Designing a minibinder against ribosomal protein uS17

A proline in an exposed loop, flanked by a histidine and a leucine, is the landmark of this site on the target, the bacterial small ribosomal subunit protein uS17. Much of the remaining site lies along β-strands. Every structure and binding outcome described here is computed rather than measured.

Target sequence: MERNSRKVIIGNVVSNKMDKTIVVEVATFVSHPLYKKQMKKTTKFKAHDENNECLIGDRVKIMETRPLSREKRWRLVEILERVK

Starting binder, 93 residues: DSEEEERRDLALFSRLLDLTVRAEEEGRVSDAEAYANFLLEMLAKYMFNERVFDEMLRRLKAKLERSEIMSTYLSNVIEIAEMIREEARRRRQ

Predicted starting complex, target first:
């Protein structure tokens, strides 16, 4: 019943320096409607890239997985857009 | 009338939820941002109508829960919506 609750994240690769490991950043910007203040939220995730195929700047989809290490709980599913 | 406007706005709100998630999935960042900001303006419009506001917030949380992606735009909208609700309660006190 709970196996269908895995989540995905879409973000940009900001690091690929570690073997089979990428860091994916998700940044969002919205404006508080009462105070008219721009609000930015940035979060980074470590994900497994088995074939070292990601480049910095790639837009990727990563999916929740069983822990591969203490910090690595995500894996690359798809590269959505290549950096030019 | 007011009641008809509320129904139209709730339908539009639900459609904007879908559009926000879809834009995020497709990497359309500018679109996702615009939709999320529109969601926030609608929440602010109803900040003193607890019935409509709470229904909007319920739909927002349900969409985030049911979506395959962990939408960061909807998560951010929820956080701000809770701030708006708290502000509305303070102003009524």
């Amino acid at each position: 019943m709970e196996r269908n609750s895995r989540k995905v994240i879409i973000g940009n690769v900001v690091s690929n320096k570690m073997d089979k490991t990428i860091v994916v950043e998700v940044a969002t910007f919205v404006s508080h409607p009462l105070y008219k203040k721009q609000m930015k939220k940035t979060t980074k995730f470590k994900a497994h890239d088995e074939n070292n195929e990601c480049l910095i700047g790639d837009r990727v989809k990563i999916m929740e997985t069983r822990p591969l290490s203490r910090e690595k709980r995500w894996r690359l599913v798809e590269i959505l857009e290549r950096v030019k | 009338d007011s009641e008809e406007e509320e129904r139209r706005d709730l339908a539009l709100f639900s459609r904007l939820l879908d559009l926000t998630v879809r834009a995020e999935e497709e990497g359309r960042v500018s679109d996702a941002e615009a939709y999320a900001n529109f969601l926030l303006e609608m929440l602010a419009k109803y900040m003193f109508n607890e019935r409509v506001f709470d229904e909007m917030l319920r739909r927002l949380k349900a969409k985030l829960e049911r979506s395959e992606i962990m939408s960061t735009y909807l998560s951010n909208v929820i956080e701000i919506a809770e701030m708006i609700r708290e502000e509305a309660r303070r102003r009524r006190q």

The binder's helices 2 and 4 meet the target around V30 and the P33 loop, while the loop before helix 4 makes backbone hydrogen bonds with target V8. Each mutant is built on the current lead, initially this starting design, and all substitutions are in the binder.

N76P replaces a helix 4 asparagine that rests on target V30. With N76P in place, predicted binding falls. No reliable complex emerges, probably because proline lacks the backbone NH a helix needs.

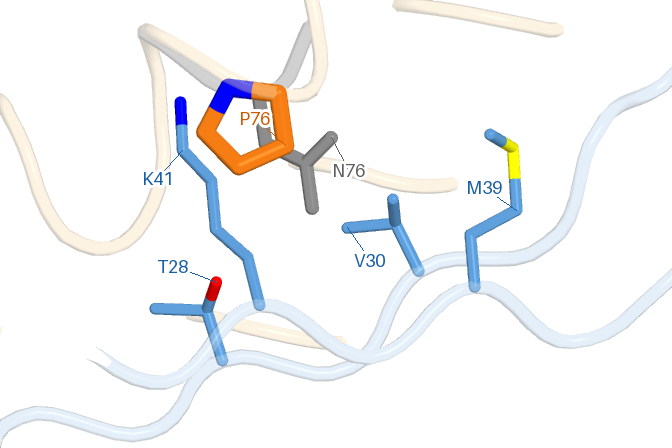
N76P overlaid on the earlier pose, with the old side chain gray, the new one orange, and target T28, V30, M39 and K41 blue. Dashes in these pictures mark polar contacts in a single prediction; only those that persist from model to model count as bonds in the text.

E25A/G27V/A44D/L64W changes residues that respectively touch target I10, graze R59, rest on P33 and make a backbone hydrogen bond to K7. Applied to this binder, the set is predicted to be detrimental to binding. The binder's placement becomes uncertain. A carboxylate beside the target's nonpolar P33 is one suspect, but the blame cannot be assigned.

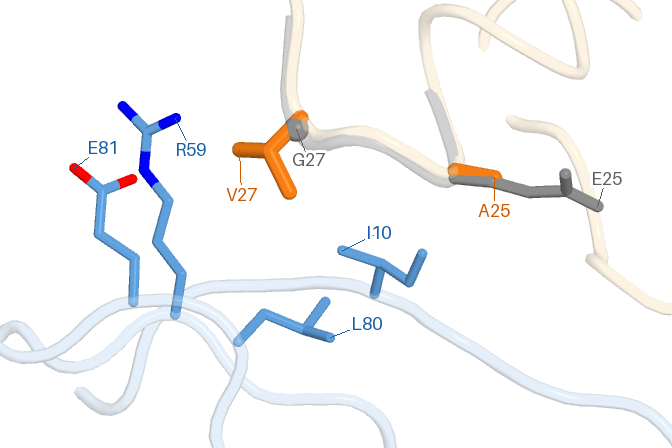
G27V and E25A with target I10, R59, L80 and E81.

A44L enlarges the helix 2 alanine lying against target P33. This variant is predicted to bind less avidly than the current lead. It has no dependable docked structure, which suggests too little room for leucine beside the proline ring.

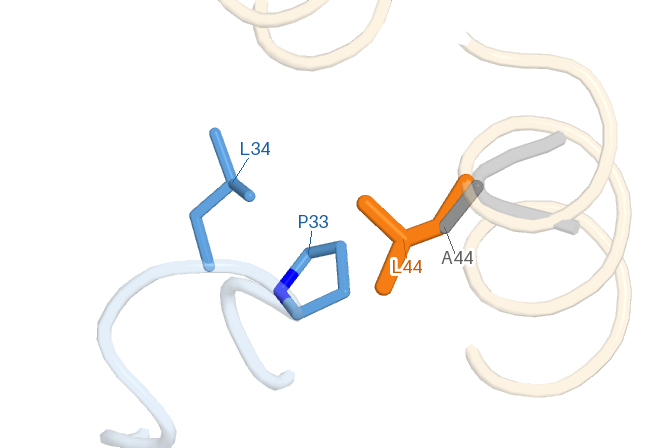
A44L with target P33 and L34.

In E24K/E25V/V29F/E68Q, the original E24 grazes target I10 and R59, E25 touches I10, V29 has no lasting contact, and E68 pairs its backbone with target V8. Here's the takeaway: modelled binding deteriorates. No clear binding mode remains. The set removes acidic side chains facing a basic target, which might matter, as might the bulk at position 29.

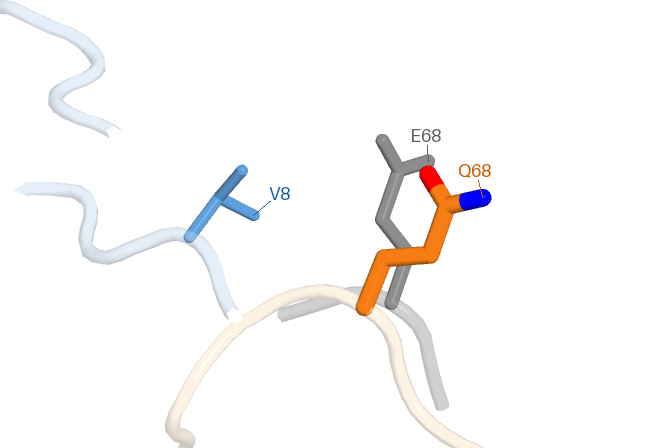
E68Q overlaid on the earlier pose, beside target V8.

E24A/I69V/E79V/I80F alters the peripheral E24, loop residue I69 on target V8 and I10, and two helix 4 residues: E79, salt-bridged to target K41, and I80, against target H32 and M39. With these in place, the binder is expected to underperform the current lead. Its docking is unresolved. A lost salt bridge and crowding by phenylalanine are both plausible causes.

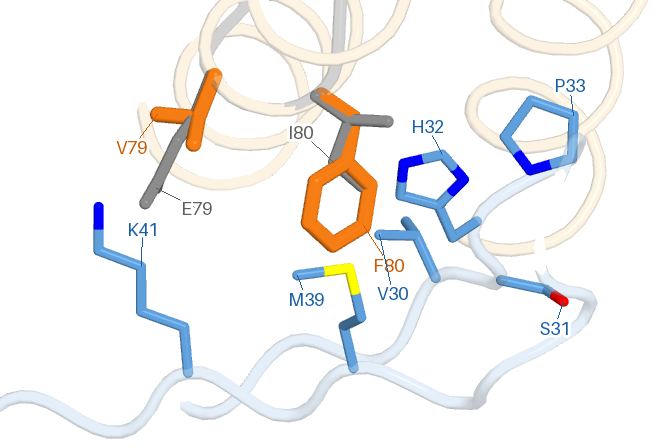
I80F and E79V overlaid on the earlier pose, near target V30, H32, M39 and K41.

L40A trims a helix 2 leucine that contacts target V30 and P33. With L40A in place, predicted binding rises sharply, and this mutant becomes the current lead. The alanine still touches P33, while binder A36 gains target V30, and binder T72 and S75 reach target K41. The leucine may have been a wedge whose removal lets both helices settle against the target.

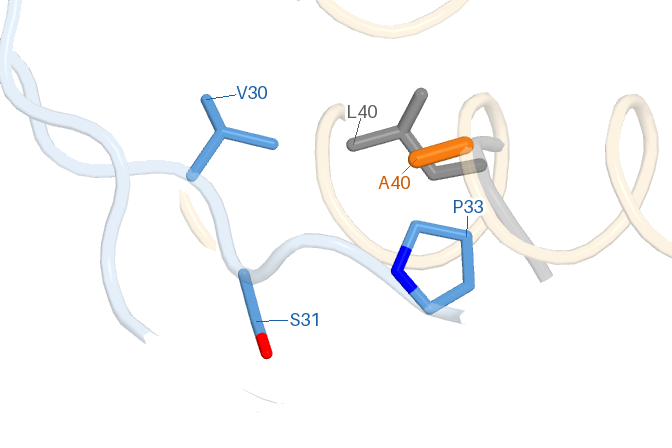
L40A with target V30, S31 and P33.

M70I changes a loop methionine that lies against target I9 and W74 and pairs its backbone with target V8. The substitution is predicted to be severely detrimental to binding. No convincing complex forms. Isoleucine is also hydrophobic, but it is shorter and branches beside the backbone, so reach and flexibility probably matter here.

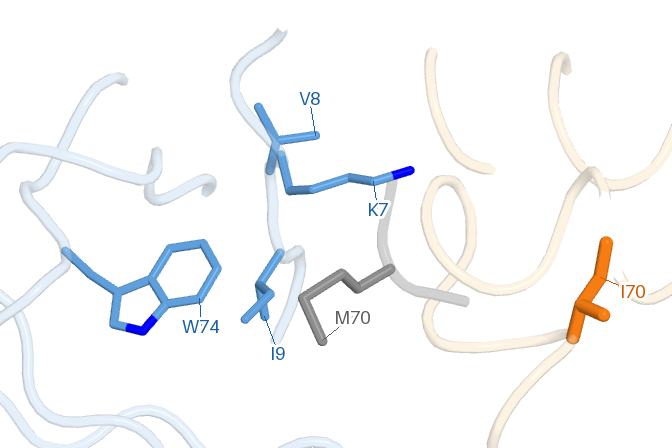
M70I overlaid on the earlier pose, with target K7, V8, I9 and W74.

M83E puts a charge on helix 4 where methionine touches target H32 and M39. The variant is expected to bind about as well as the current lead. The glutamate hydrogen-bonds to H32, perhaps compensating for the lost nonpolar contact. The lead keeps M83.

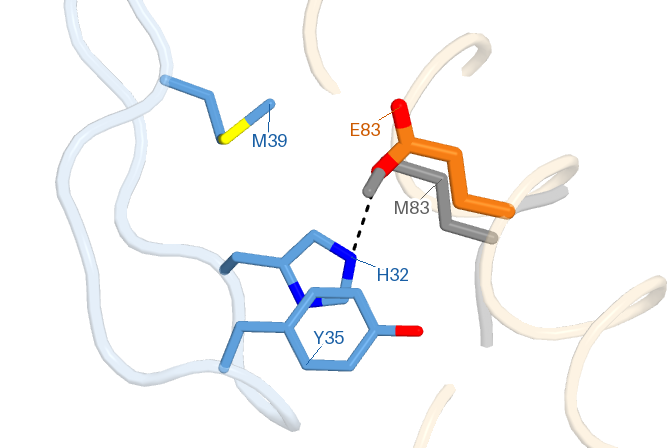
M83E with target H32, Y35 and M39.

In E26Q/L64Y/Y73K/R90G, the original E26 and L64 only brush target R59 and K7 respectively, Y73 rests on target T28, and R90 has no regular partner. The takeaway is that computed binding deteriorates badly. Without a trustworthy bound structure, the contacts cannot show which substitution is responsible.

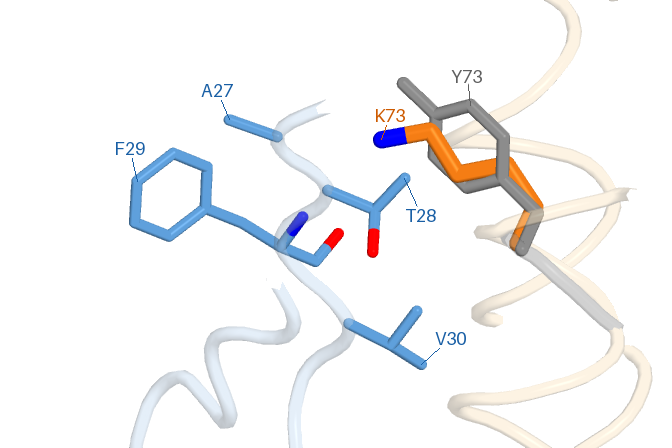
Y73K overlaid on the earlier pose, with target A27, T28, F29 and V30.

L64Y alone changes that helix 3 leucine at the fringe of target K7. With tyrosine in place, the binder is predicted to underperform the current lead by a wide margin. Its position on the target is uncertain, and this substitution could be enough to account for the previous result.

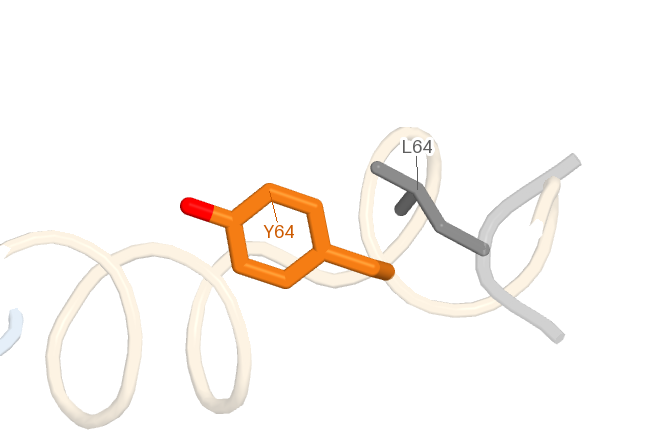
L64Y overlaid on the earlier pose, with no target residue close enough to draw.

L64G removes the side chain of the same leucine near target K7. With glycine there, predicted binding falls steeply, again without a settled complex. So faint a contact explains neither result. Since both a larger and a smaller residue do badly, leucine may support the binder's own fold and the neighboring loop.

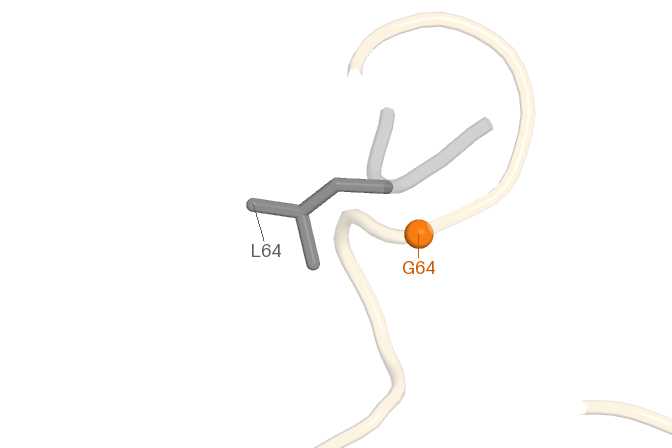
L64G overlaid on the earlier pose, with no target residue in drawing range.

A40W puts the largest side chain where alanine meets target P33. Applied to this binder, it is predicted to be strongly detrimental. No credible docking is found. Alanine fares better than both leucine and tryptophan, which fits a tight space at position 40.

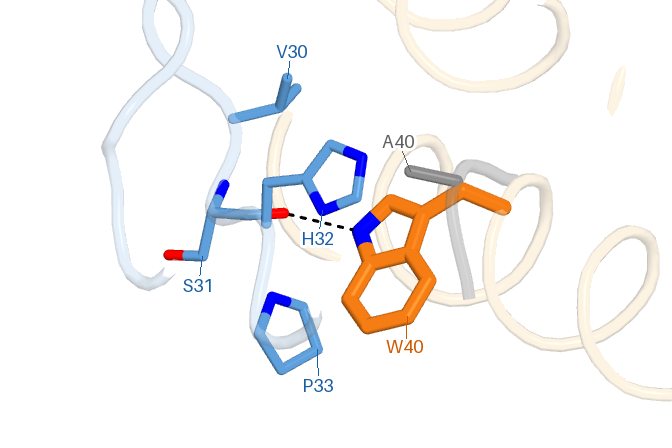
A40W with target V30, S31, H32 and P33.

Y73Q replaces the helix 4 tyrosine lying on target T28. The variant is predicted to bind far less avidly than the current lead. The complex is poorly defined, perhaps because glutamine gives up the ring's packing without placing its amide usefully.

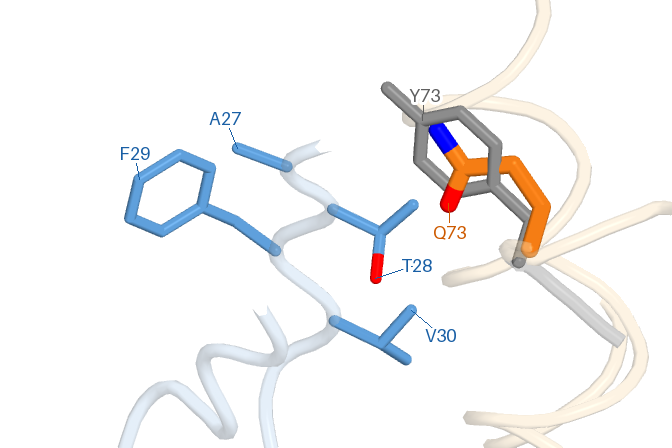
Y73Q with target A27, T28, F29 and V30.

Y73N/N76L changes that tyrosine together with N76, which in the lead touches target V30 and K41 and hydrogen-bonds to target T28 and the M39 backbone. Here's the takeaway for the pair: predicted binding improves, and both are carried forward. Binder N73 touches and hydrogen-bonds to T28, while L76 spreads across target T28, F29, V30, M39, K40 and K41. Elsewhere, binder N37 gains contact with V30 as A36 and V77 lose it, and binder E33 bonds to the F29 backbone.

Asparagine may take over the polar role at target T28, leaving leucine to cover the nonpolar strand surface. Given the Y73Q result, either the shorter amide fits better or L76 outweighs a cost at position 73. Neither substitution is tested alone.

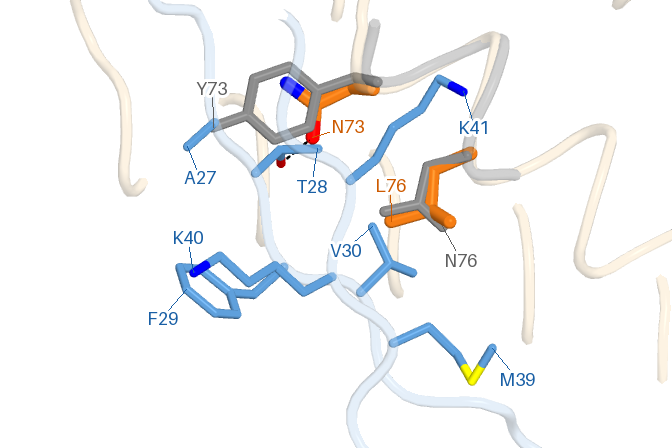
N76L and Y73N with target T28, F29, V30, M39, K40 and K41.

T72V swaps a hydroxyl for a methyl on helix 4, against target V26, T28 and K41. With T72V in place, the binder is predicted to outperform the current lead, and replaces it. Valine keeps the same partners, while binder M70 gains target K7 and binder E33 loses its hydrogen bond. With the shape nearly unchanged, the benefit probably comes from no longer pulling a hydroxyl out of water.

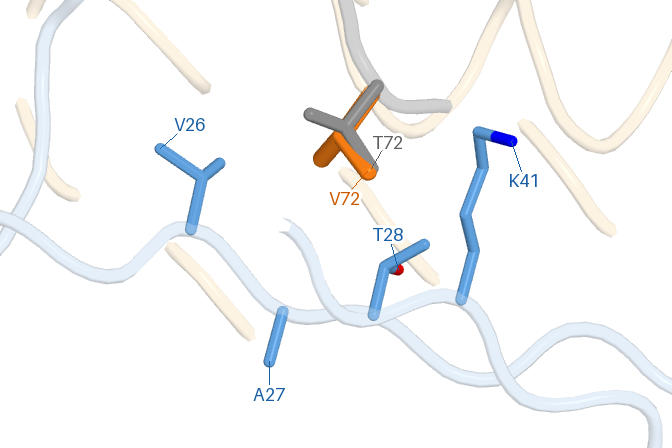
T72V with target V26, A27, T28 and K41.

A36W/I69F places aromatics at a helix 2 alanine that grazes target V30 and a loop isoleucine on target I10. With both in place, modelled binding falls sharply. Binder W36 reaches target F29 and V30, and F69 retains I10. More of helix 2 engages F29, but binder N37, E41 and M70 stop packing against target V30, P33 and K7 respectively. The bulk may shift the binder, so new contacts need not mean a better fit.

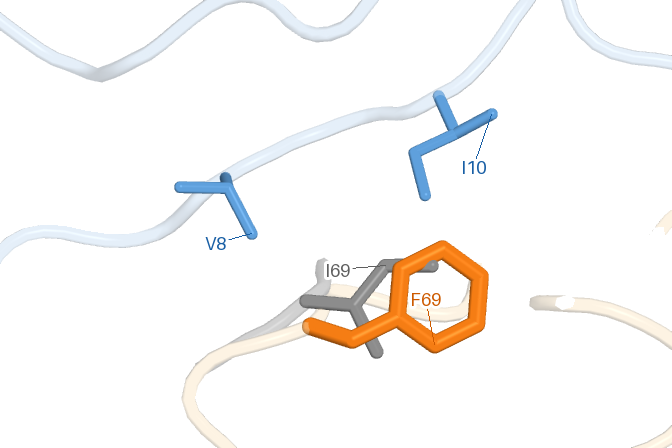
I69F with target V8 and I10.

In E6D/E33K/M56L/V72I, the original E6 and M56 have no consistent target contact, E33 skims target A27, T28 and F29, and V72 sits on target V26, T28 and K41. The set is predicted to be beneficial for binding and becomes the current lead. Binder K33 lies against F29, I72 adds A27, and D6 and L56 stay off the interface. Fuller coverage of the strand is a reasonable explanation, though no single substitution can take the credit.

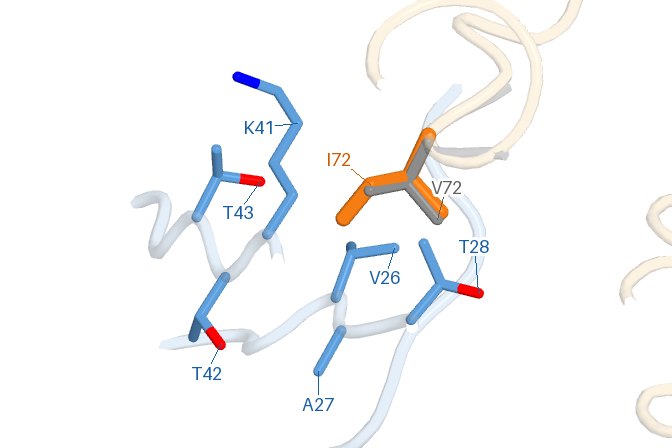
V72I with target V26, A27, T28 and K41.

I72P replaces the isoleucine covering target V26, A27, T28 and K41. The variant is expected to bind less avidly than the current lead, so I72 stays. Proline keeps only V26 and T28, and binder N37, N73 and S75 lose packing, although binder L64 and V77 gain contacts. The ring probably covers less surface and may alter the start of helix 4.

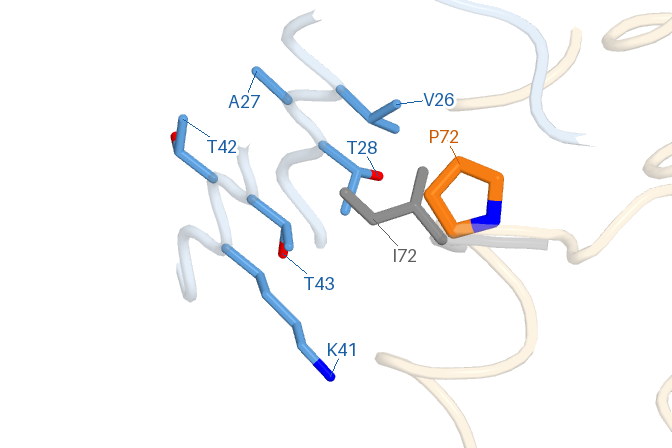
I72P with target V26, A27, T28 and K41.

The best design overall carries E6D/E33K/L40A/M56L/T72I/Y73N/N76L. It is predicted to bind far better than the starting design, with a confidently modelled interface.

Final sequence: DSEEEDRRDLALFSRLLDLTVRAEEEGRVSDAKAYANFLAEMLAKYMFNERVFDELLRRLKAKLERSEIMSINLSLVIEIAEMIREEARRRRQ

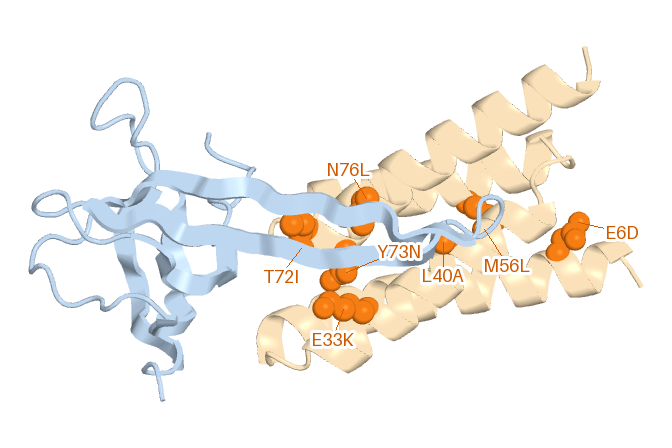
The final complex, with the target pale blue, the binder pale orange, and side chains that differ from the start as orange spheres.

Against this target, the predictions favor small side chains facing the P33 loop, with alanine at binder positions 40 and 44. Over the target's strands they favor aliphatic ones: valine or isoleucine at 72, and leucine at 76 paired with an asparagine at 73 that hydrogen-bonds to target T28. They also favor keeping the backbone pairing of binder residues 68 and 70 with target V8, along with methionine at 70 and leucine at 64. The best model retains binder E79 against target K41 and binder I80 and I84 along the target's loop, while position 83 accepts methionine or glutamate.

The predictions argue against bulk at 40 or 44, proline at 72 or 76, isoleucine at 70, tyrosine or glycine at 64, glutamine alone at 73, and paired aromatics at 36 and 69.